The target was a YARHG domain-containing protein from Ciceribacter, possibly a single domain of it: MLTIVVPLCAVTSEQVFAQDYDRMSCDELWYERNAIYAAKGYCFKTDRARSVFGRACFPPFGKLTRNETQRVNLIEQWERYYGCR

The starting nanobody, numbered sequentially rather than by an antibody scheme: QVQLVESGGGLVQAGGSLRLSCAASRRDSSGFEMAWFRQAPGKEREFVAKIITFRSETTYGDSVKGRFTISRDKGKNTVYLQMDSLKPEDTAVYYCAASDFYSSSVGPSTFPYWGQGTQVTVSS

Every structure and effect described here was predicted computationally, and none was measured.

## Trial 1

The first mutations were S to G at position 30 and F to L at position 32, in the binder's CDR1. S30 grazed target D27, while F32 lay against target D27, W30, R48 and V52. Per the model, the pair probably impaired recognition, and it was dropped. No reliable pose emerged to show why.

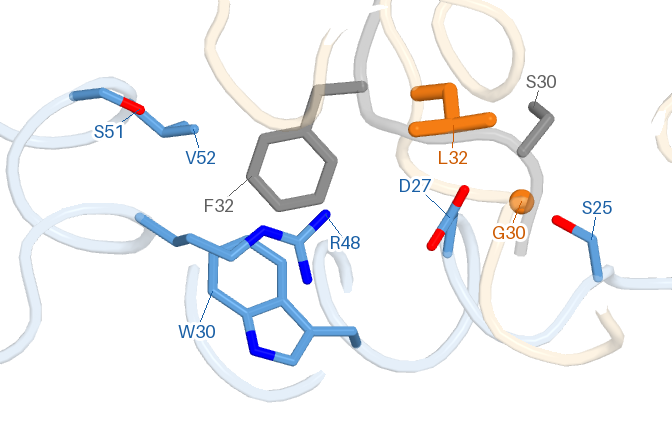
F to L at position 32 and S to G at position 30, overlaid on the earlier pose, with old side chains gray, new ones orange and target residues, including D27 and W30, blue. Dashes in these pictures mark polar contacts in a single prediction; a bond that most other predictions lack is treated as absent in the text.

## Trial 2

Next came F to W at position 54 (CDR2) and D to I at position 100 (CDR3). F54 touched target Y31 and V52, and D100's backbone hydrogen-bonded to target R48. The change was predicted to hurt binding. The pose was uncertain, but tryptophan may have been too bulky.

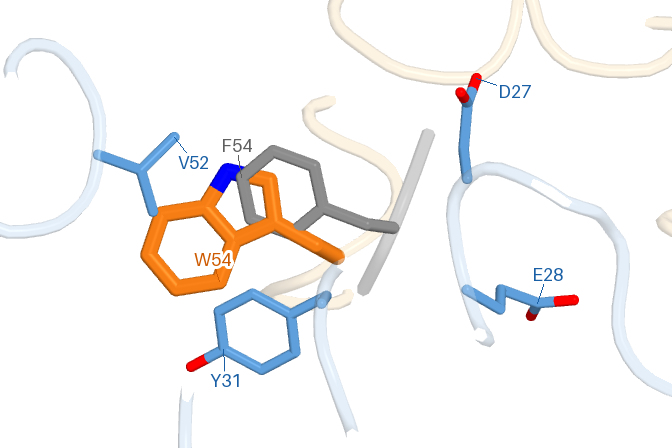
F to W at position 54, overlaid near target Y31 and V52.

## Trial 3

F to E at position 32, facing target W30, came with Y to W at position 102. Y102 contacted target S51 and V52, with a backbone hydrogen bond to S51. Interaction was expected to be disfavoured. A carboxylate beside target D27 was one plausible cost.

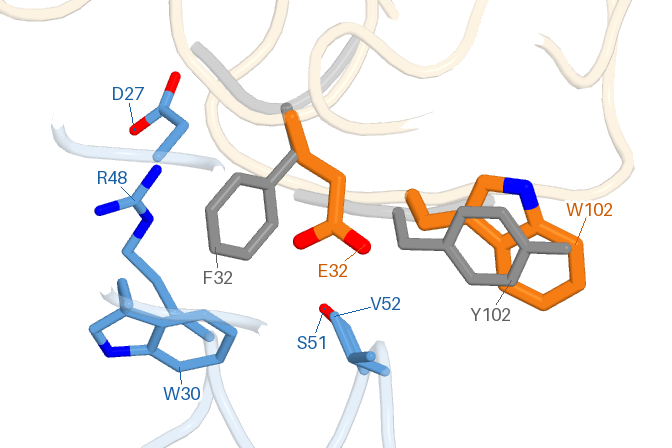
F to E at position 32 and Y to W at position 102, overlaid near target D27, W30 and S51.

## Trial 4

S to T at position 29 altered a hydrogen-bond partner of target D27, and F to I at position 32 replaced the ring against target W30. All told, the variant was predicted to bind more weakly. Both new residues branch close to the backbone, which may have crowded CDR1.

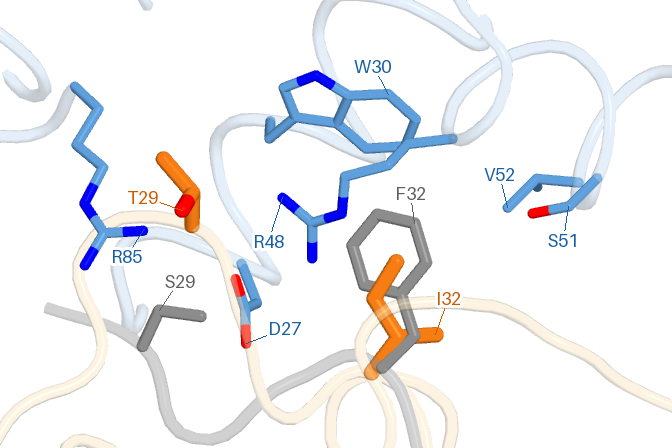
F to I at position 32 and S to T at position 29, overlaid near target D27 and W30.

## Trial 5

G to N at position 31, which brushed target D27 and R48, accompanied F to Q at position 32, beside target W30. The modelled result was a looser partner. Polar glutamine may have been a poor substitute for the ring's hydrophobic contact.

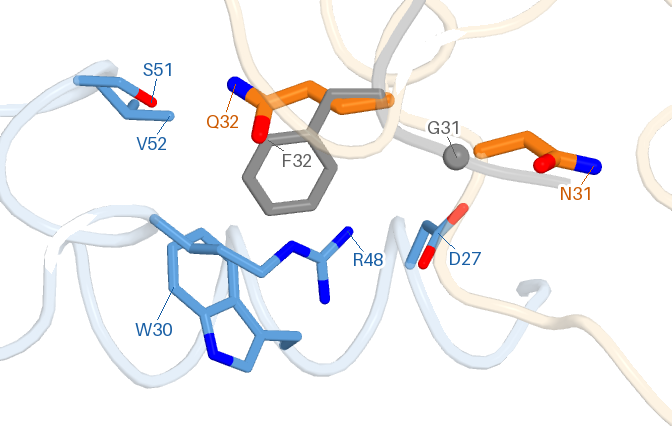
F to Q at position 32 and G to N at position 31, overlaid near target D27, W30 and R48.

## Trial 6

Still on the starting design, this trial made F to L at position 32, F to Y at position 54 and Y to V at position 102. All three rings had touched target V52. Per the model, recognition probably improved, making this the best design so far.

L32 rested on target W30 and R48, Y54 reached target E28 as well as Y31 and V52, and V102 preserved the tyrosine's contacts. Binder S30 gained hydrogen bonds to target D27, while T53 and D100 lost theirs to target D27 and R48. Leucine and valine apparently supplied enough hydrophobic surface, although no single mutation could be credited.

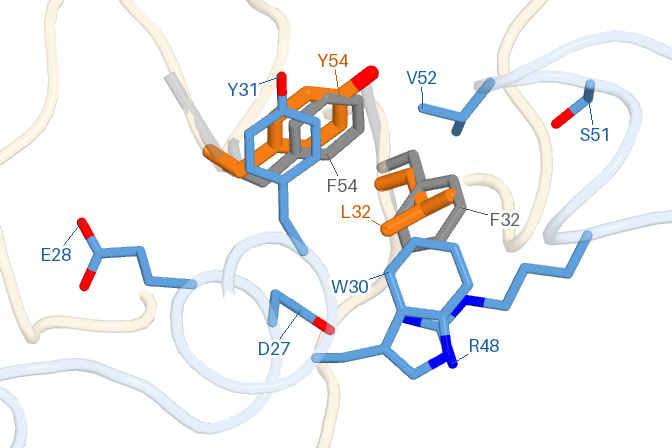
F to L at position 32 and F to Y at position 54, near target E28, W30 and Y31.

## Trial 7

G to K at position 31 was paired with F to Q at position 101. G31's backbone now hydrogen-bonded to target D27, and F101 leaned on target D47 and R48. The change was predicted to hurt binding badly. Lysine may not have fitted where glycine approached so closely.

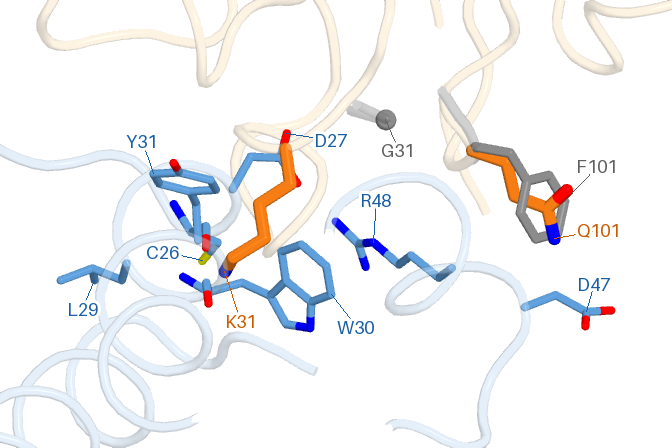
F to Q at position 101 and G to K at position 31, overlaid near target D27, D47 and R48.

## Trial 8

The mutations were D to W at position 28, S to G at position 30 and F to E at position 101. D28 skimmed target C26 and G83 to R85, S30 hydrogen-bonded to target D27, and F101 contacted target D47 and R48. Interaction was computed to be favoured, and all three were carried forward.

W28 and G30 made only glancing contacts, and E101 sat against target D47 despite their like charges. The benefit may have come from CDR1 rearranging: R27 gained a hydrogen bond to the backbone of target M24, while S29 traded its bond to target D27 for a backbone bond to R48 and packing against R85.

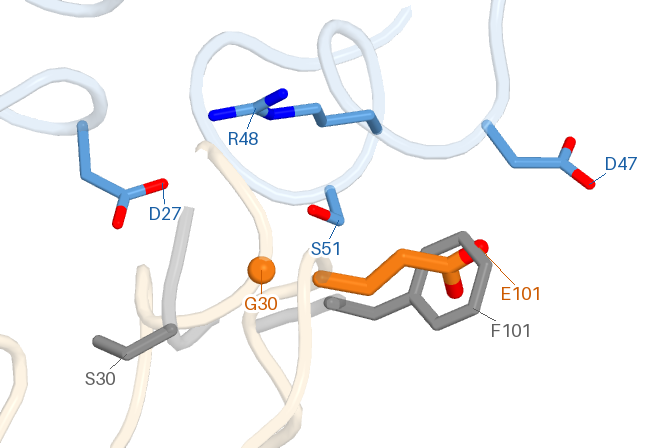
F to E at position 101 and S to G at position 30, near target D27, D47 and R48.

## Trial 9

This trial combined S to K at position 29, L to F at position 32 and Y to T at position 54. The old residues respectively engaged target R48 and R85; D27, W30 and R48; and Y31 and V52. Overall, predicted binding was far weaker. Lysine could have been repelled by the arginines, and threonine offered little reach.

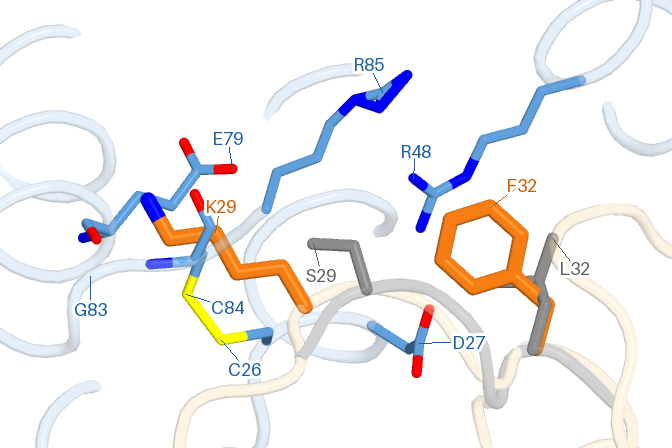
L to F at position 32 and S to K at position 29, overlaid near target R48 and R85.

## Trial 10

E to T at position 57 (CDR2) and P to A at position 112 (CDR3) changed residues with no consistent target contact. The model made this a tighter partner, and it became the best design so far.

Neither new residue settled against the target. Binder S29 exchanged its packing against target R85 for a hydrogen bond between their backbones, and D100 regained its backbone bond to target R48. An indirect effect on loop shape was possible, but the contacts did not establish a cause.

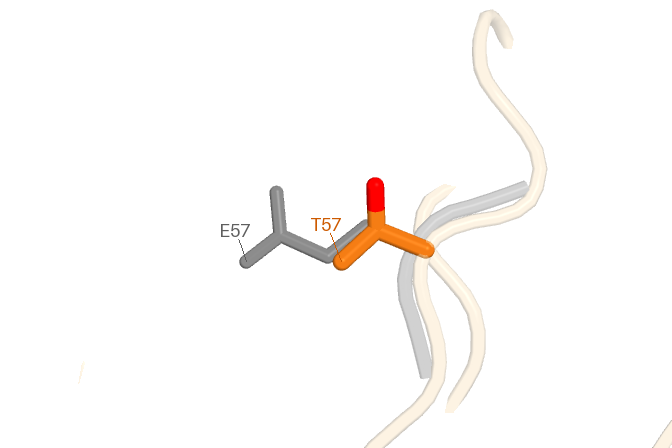
E to T at position 57, with no target residue near enough to draw.

## Trial 11

L to Y at position 32, Y to I at position 54 and D to E at position 100 came next. L32 and D100 both met target R48, while Y54 covered target E28, Y31 and V52. Per the model, recognition was probably severely impaired. Tyrosine may have overfilled the leucine's space, or isoleucine covered too little.

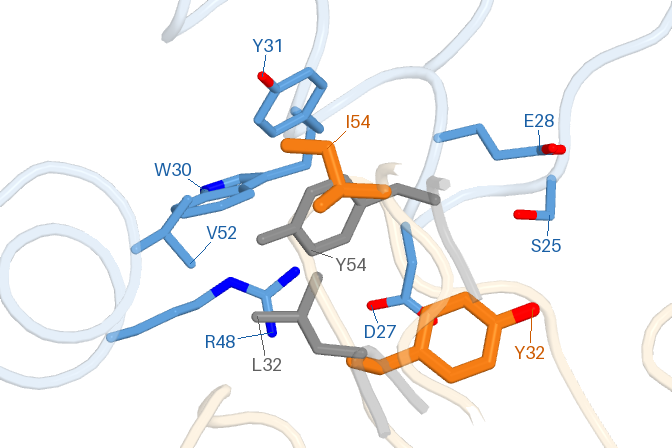
L to Y at position 32 and Y to I at position 54, overlaid near target W30 and Y31.

## Trial 12

This variant carried G to D at position 31, T to I at position 53 and R to F at position 55. G31 bonded to target D27, T53 grazed target D27 and E28, and R55 had no stable partner. The change hurt predicted binding greatly. Aspartate plausibly brought both crowding and repulsion beside D27.

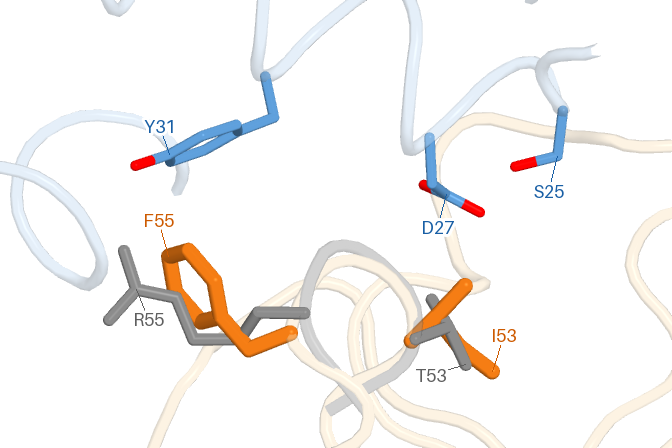
R to F at position 55 and T to I at position 53, overlaid near target D27 and Y31.

## Trial 13

R to E at position 27 joined L to F at position 32 and Y to N at position 54. R27 touched target M24 and Y82, while L32 and Y54 lay against target W30 and Y31 respectively. Interaction was expected to be strongly disfavoured. With three contact points changed and no dependable pose, the cause stayed open.

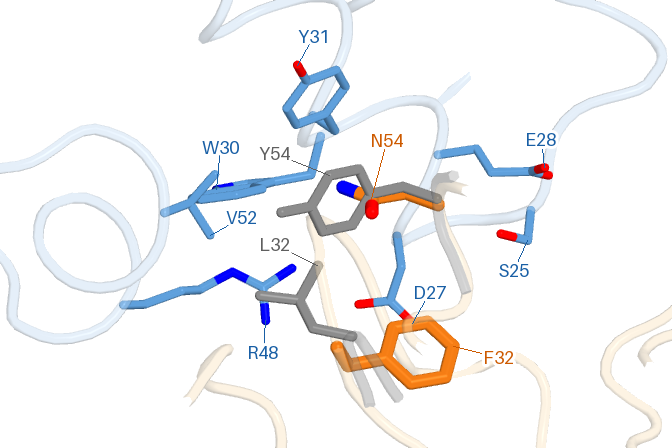
Y to N at position 54 and L to F at position 32, overlaid near target W30 and Y31.

## Trial 14

L to F at position 32 and D to Y at position 100 replaced two neighbours of target R48. On balance, the variant was modelled to bind much more weakly. Two added rings may have crowded that arginine.

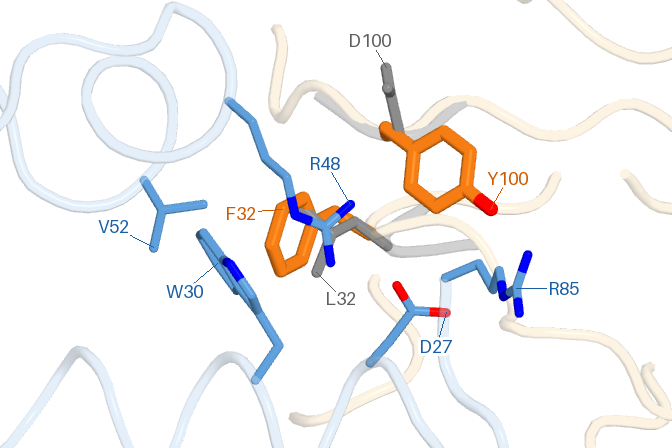
L to F at position 32 and D to Y at position 100, overlaid near target W30 and R48.

## Trial 15

R to K at position 27, G to A at position 31 and Y to R at position 54 altered contacts with target M24, D27 and Y31 respectively. The prediction was a far looser partner. Even a methyl might have disturbed the glycine's backbone geometry, though either other mutation could have been responsible.

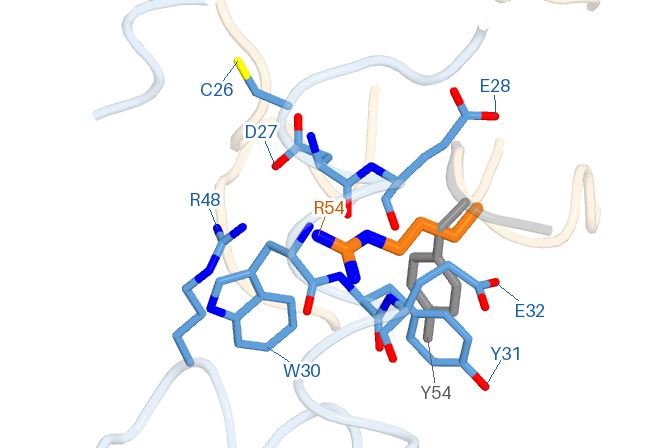
Y to R at position 54, overlaid near target E28 and Y31.

## Trial 16

The mutations were G to L at position 31, Y to H at position 54 and R to Y at position 55. G31 bonded to target D27, Y54 rested on target Y31, and R55 lacked a lasting contact. According to the model, recognition probably suffered heavily. Added bulk at 31 and a smaller, more polar ring at 54 were both suspects.

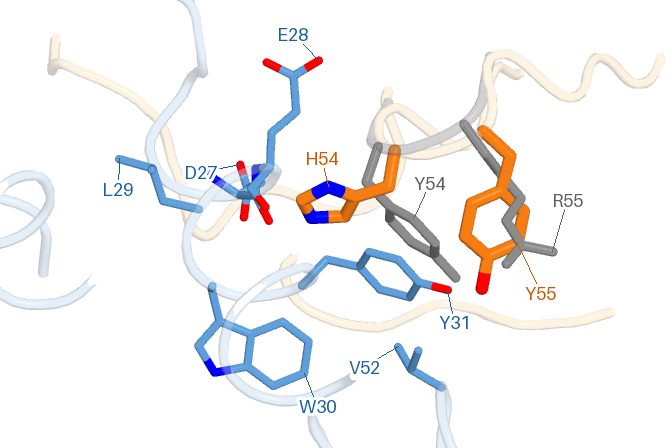
Y to H at position 54 and R to Y at position 55, overlaid near target E28, Y31 and V52.

## Trial 17

R to Y at position 27, L to S at position 32 and D to S at position 100 changed partners of target M24, W30 and R48 respectively. The combination was computed to hurt binding sharply. Serine was perhaps too small and polar to replace leucine's packing.

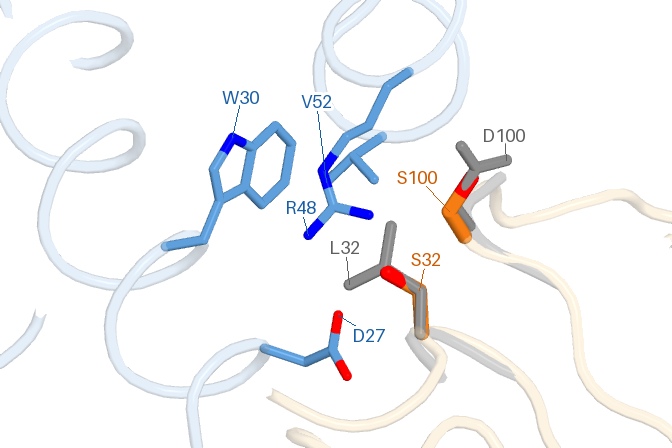
L to S at position 32 and D to S at position 100, overlaid near target W30 and R48.

## Trial 18

R to Y at position 27 returned with G to N at position 30. R27 engaged target M24 and Y82, while G30 only brushed target D27. Interaction was predicted to be heavily disfavoured. Losing arginine's hydrogen bond or glycine's flexibility could have explained it.

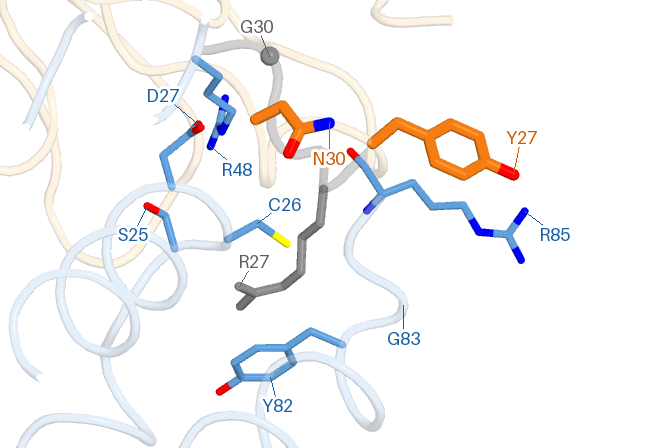
R to Y at position 27 and G to N at position 30, overlaid near target D27 and Y82.

## Trial 19

W to D at position 28 and L to F at position 32 restored starting residues, alongside R to K at position 55. W28 skimmed target C26, D27 and R85, L32 sat against target D27, W30 and R48, and R55 had no regular partner. All told, predicted binding was much weaker. Phenylalanine may no longer have suited the rearranged CDR1, though its return was never tested alone.

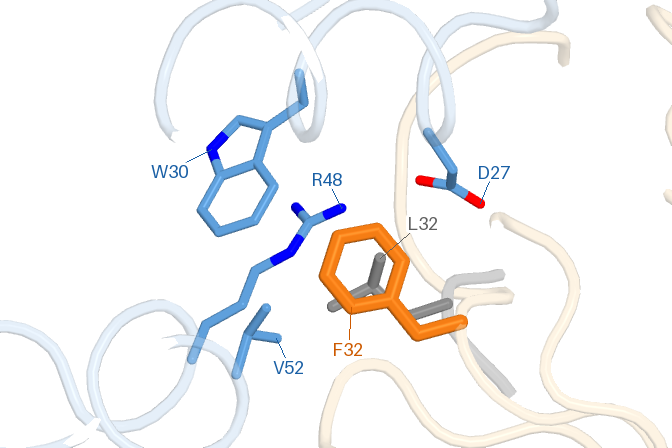
L to F at position 32, near target D27, W30, R48 and V52.

## The final design

The overall best came from trial 10 and also carried the mutations from trials 6 and 8. It was predicted to bind far better than the start, with a confidently modelled interface.

Its sequence: QVQLVESGGGLVQAGGSLRLSCAASRRWSGGLEMAWFRQAPGKEREFVAKIITYRSTTTYGDSVKGRFTISRDKGKNTVYLQMDSLKPEDTAVYYCAASDEVSSSVGPSTFAYWGQGTQVTVSS

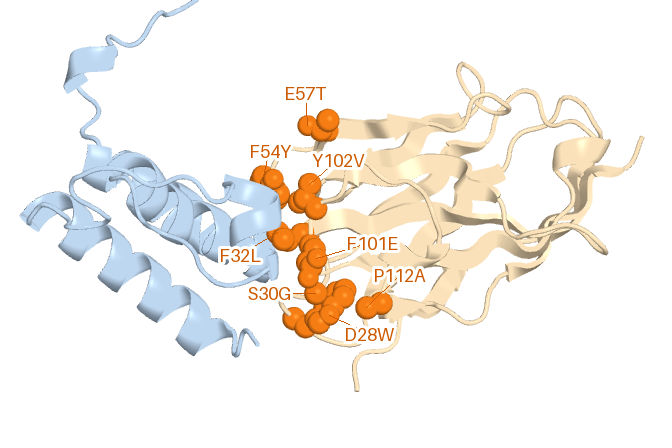
The final complex, with the target pale blue, the binder pale orange and side chains that differ from the start as orange spheres.

## What this target wants

The predictions favoured a medium-sized hydrophobic residue, leucine, at binder position 32 against target W30 and R48, and tyrosine at 54 across target E28, Y31 and V52. Valine sufficed at 102 against target S51 and V52. In CDR1 they favoured arginine at 27, reaching target M24 and Y82, and small residues at 29 to 31, where the backbone bonded to target D27, R48 and R85. Binder D100 added a backbone bond to target R48, and E101 was tolerated beside target D47. The framework contributed too: R72 formed a salt bridge with target E28, while G75 and N77 hydrogen-bonded to target E28 and D27 respectively.

The predictions argued against replacing binder R27, G31 or D100, putting polar residues at 32 or returning a ring there, and swapping out Y54. These are tendencies, because every trial combined mutations and context mattered: G30 with L32 lowered predicted binding in the starting design, yet both belonged to the final one.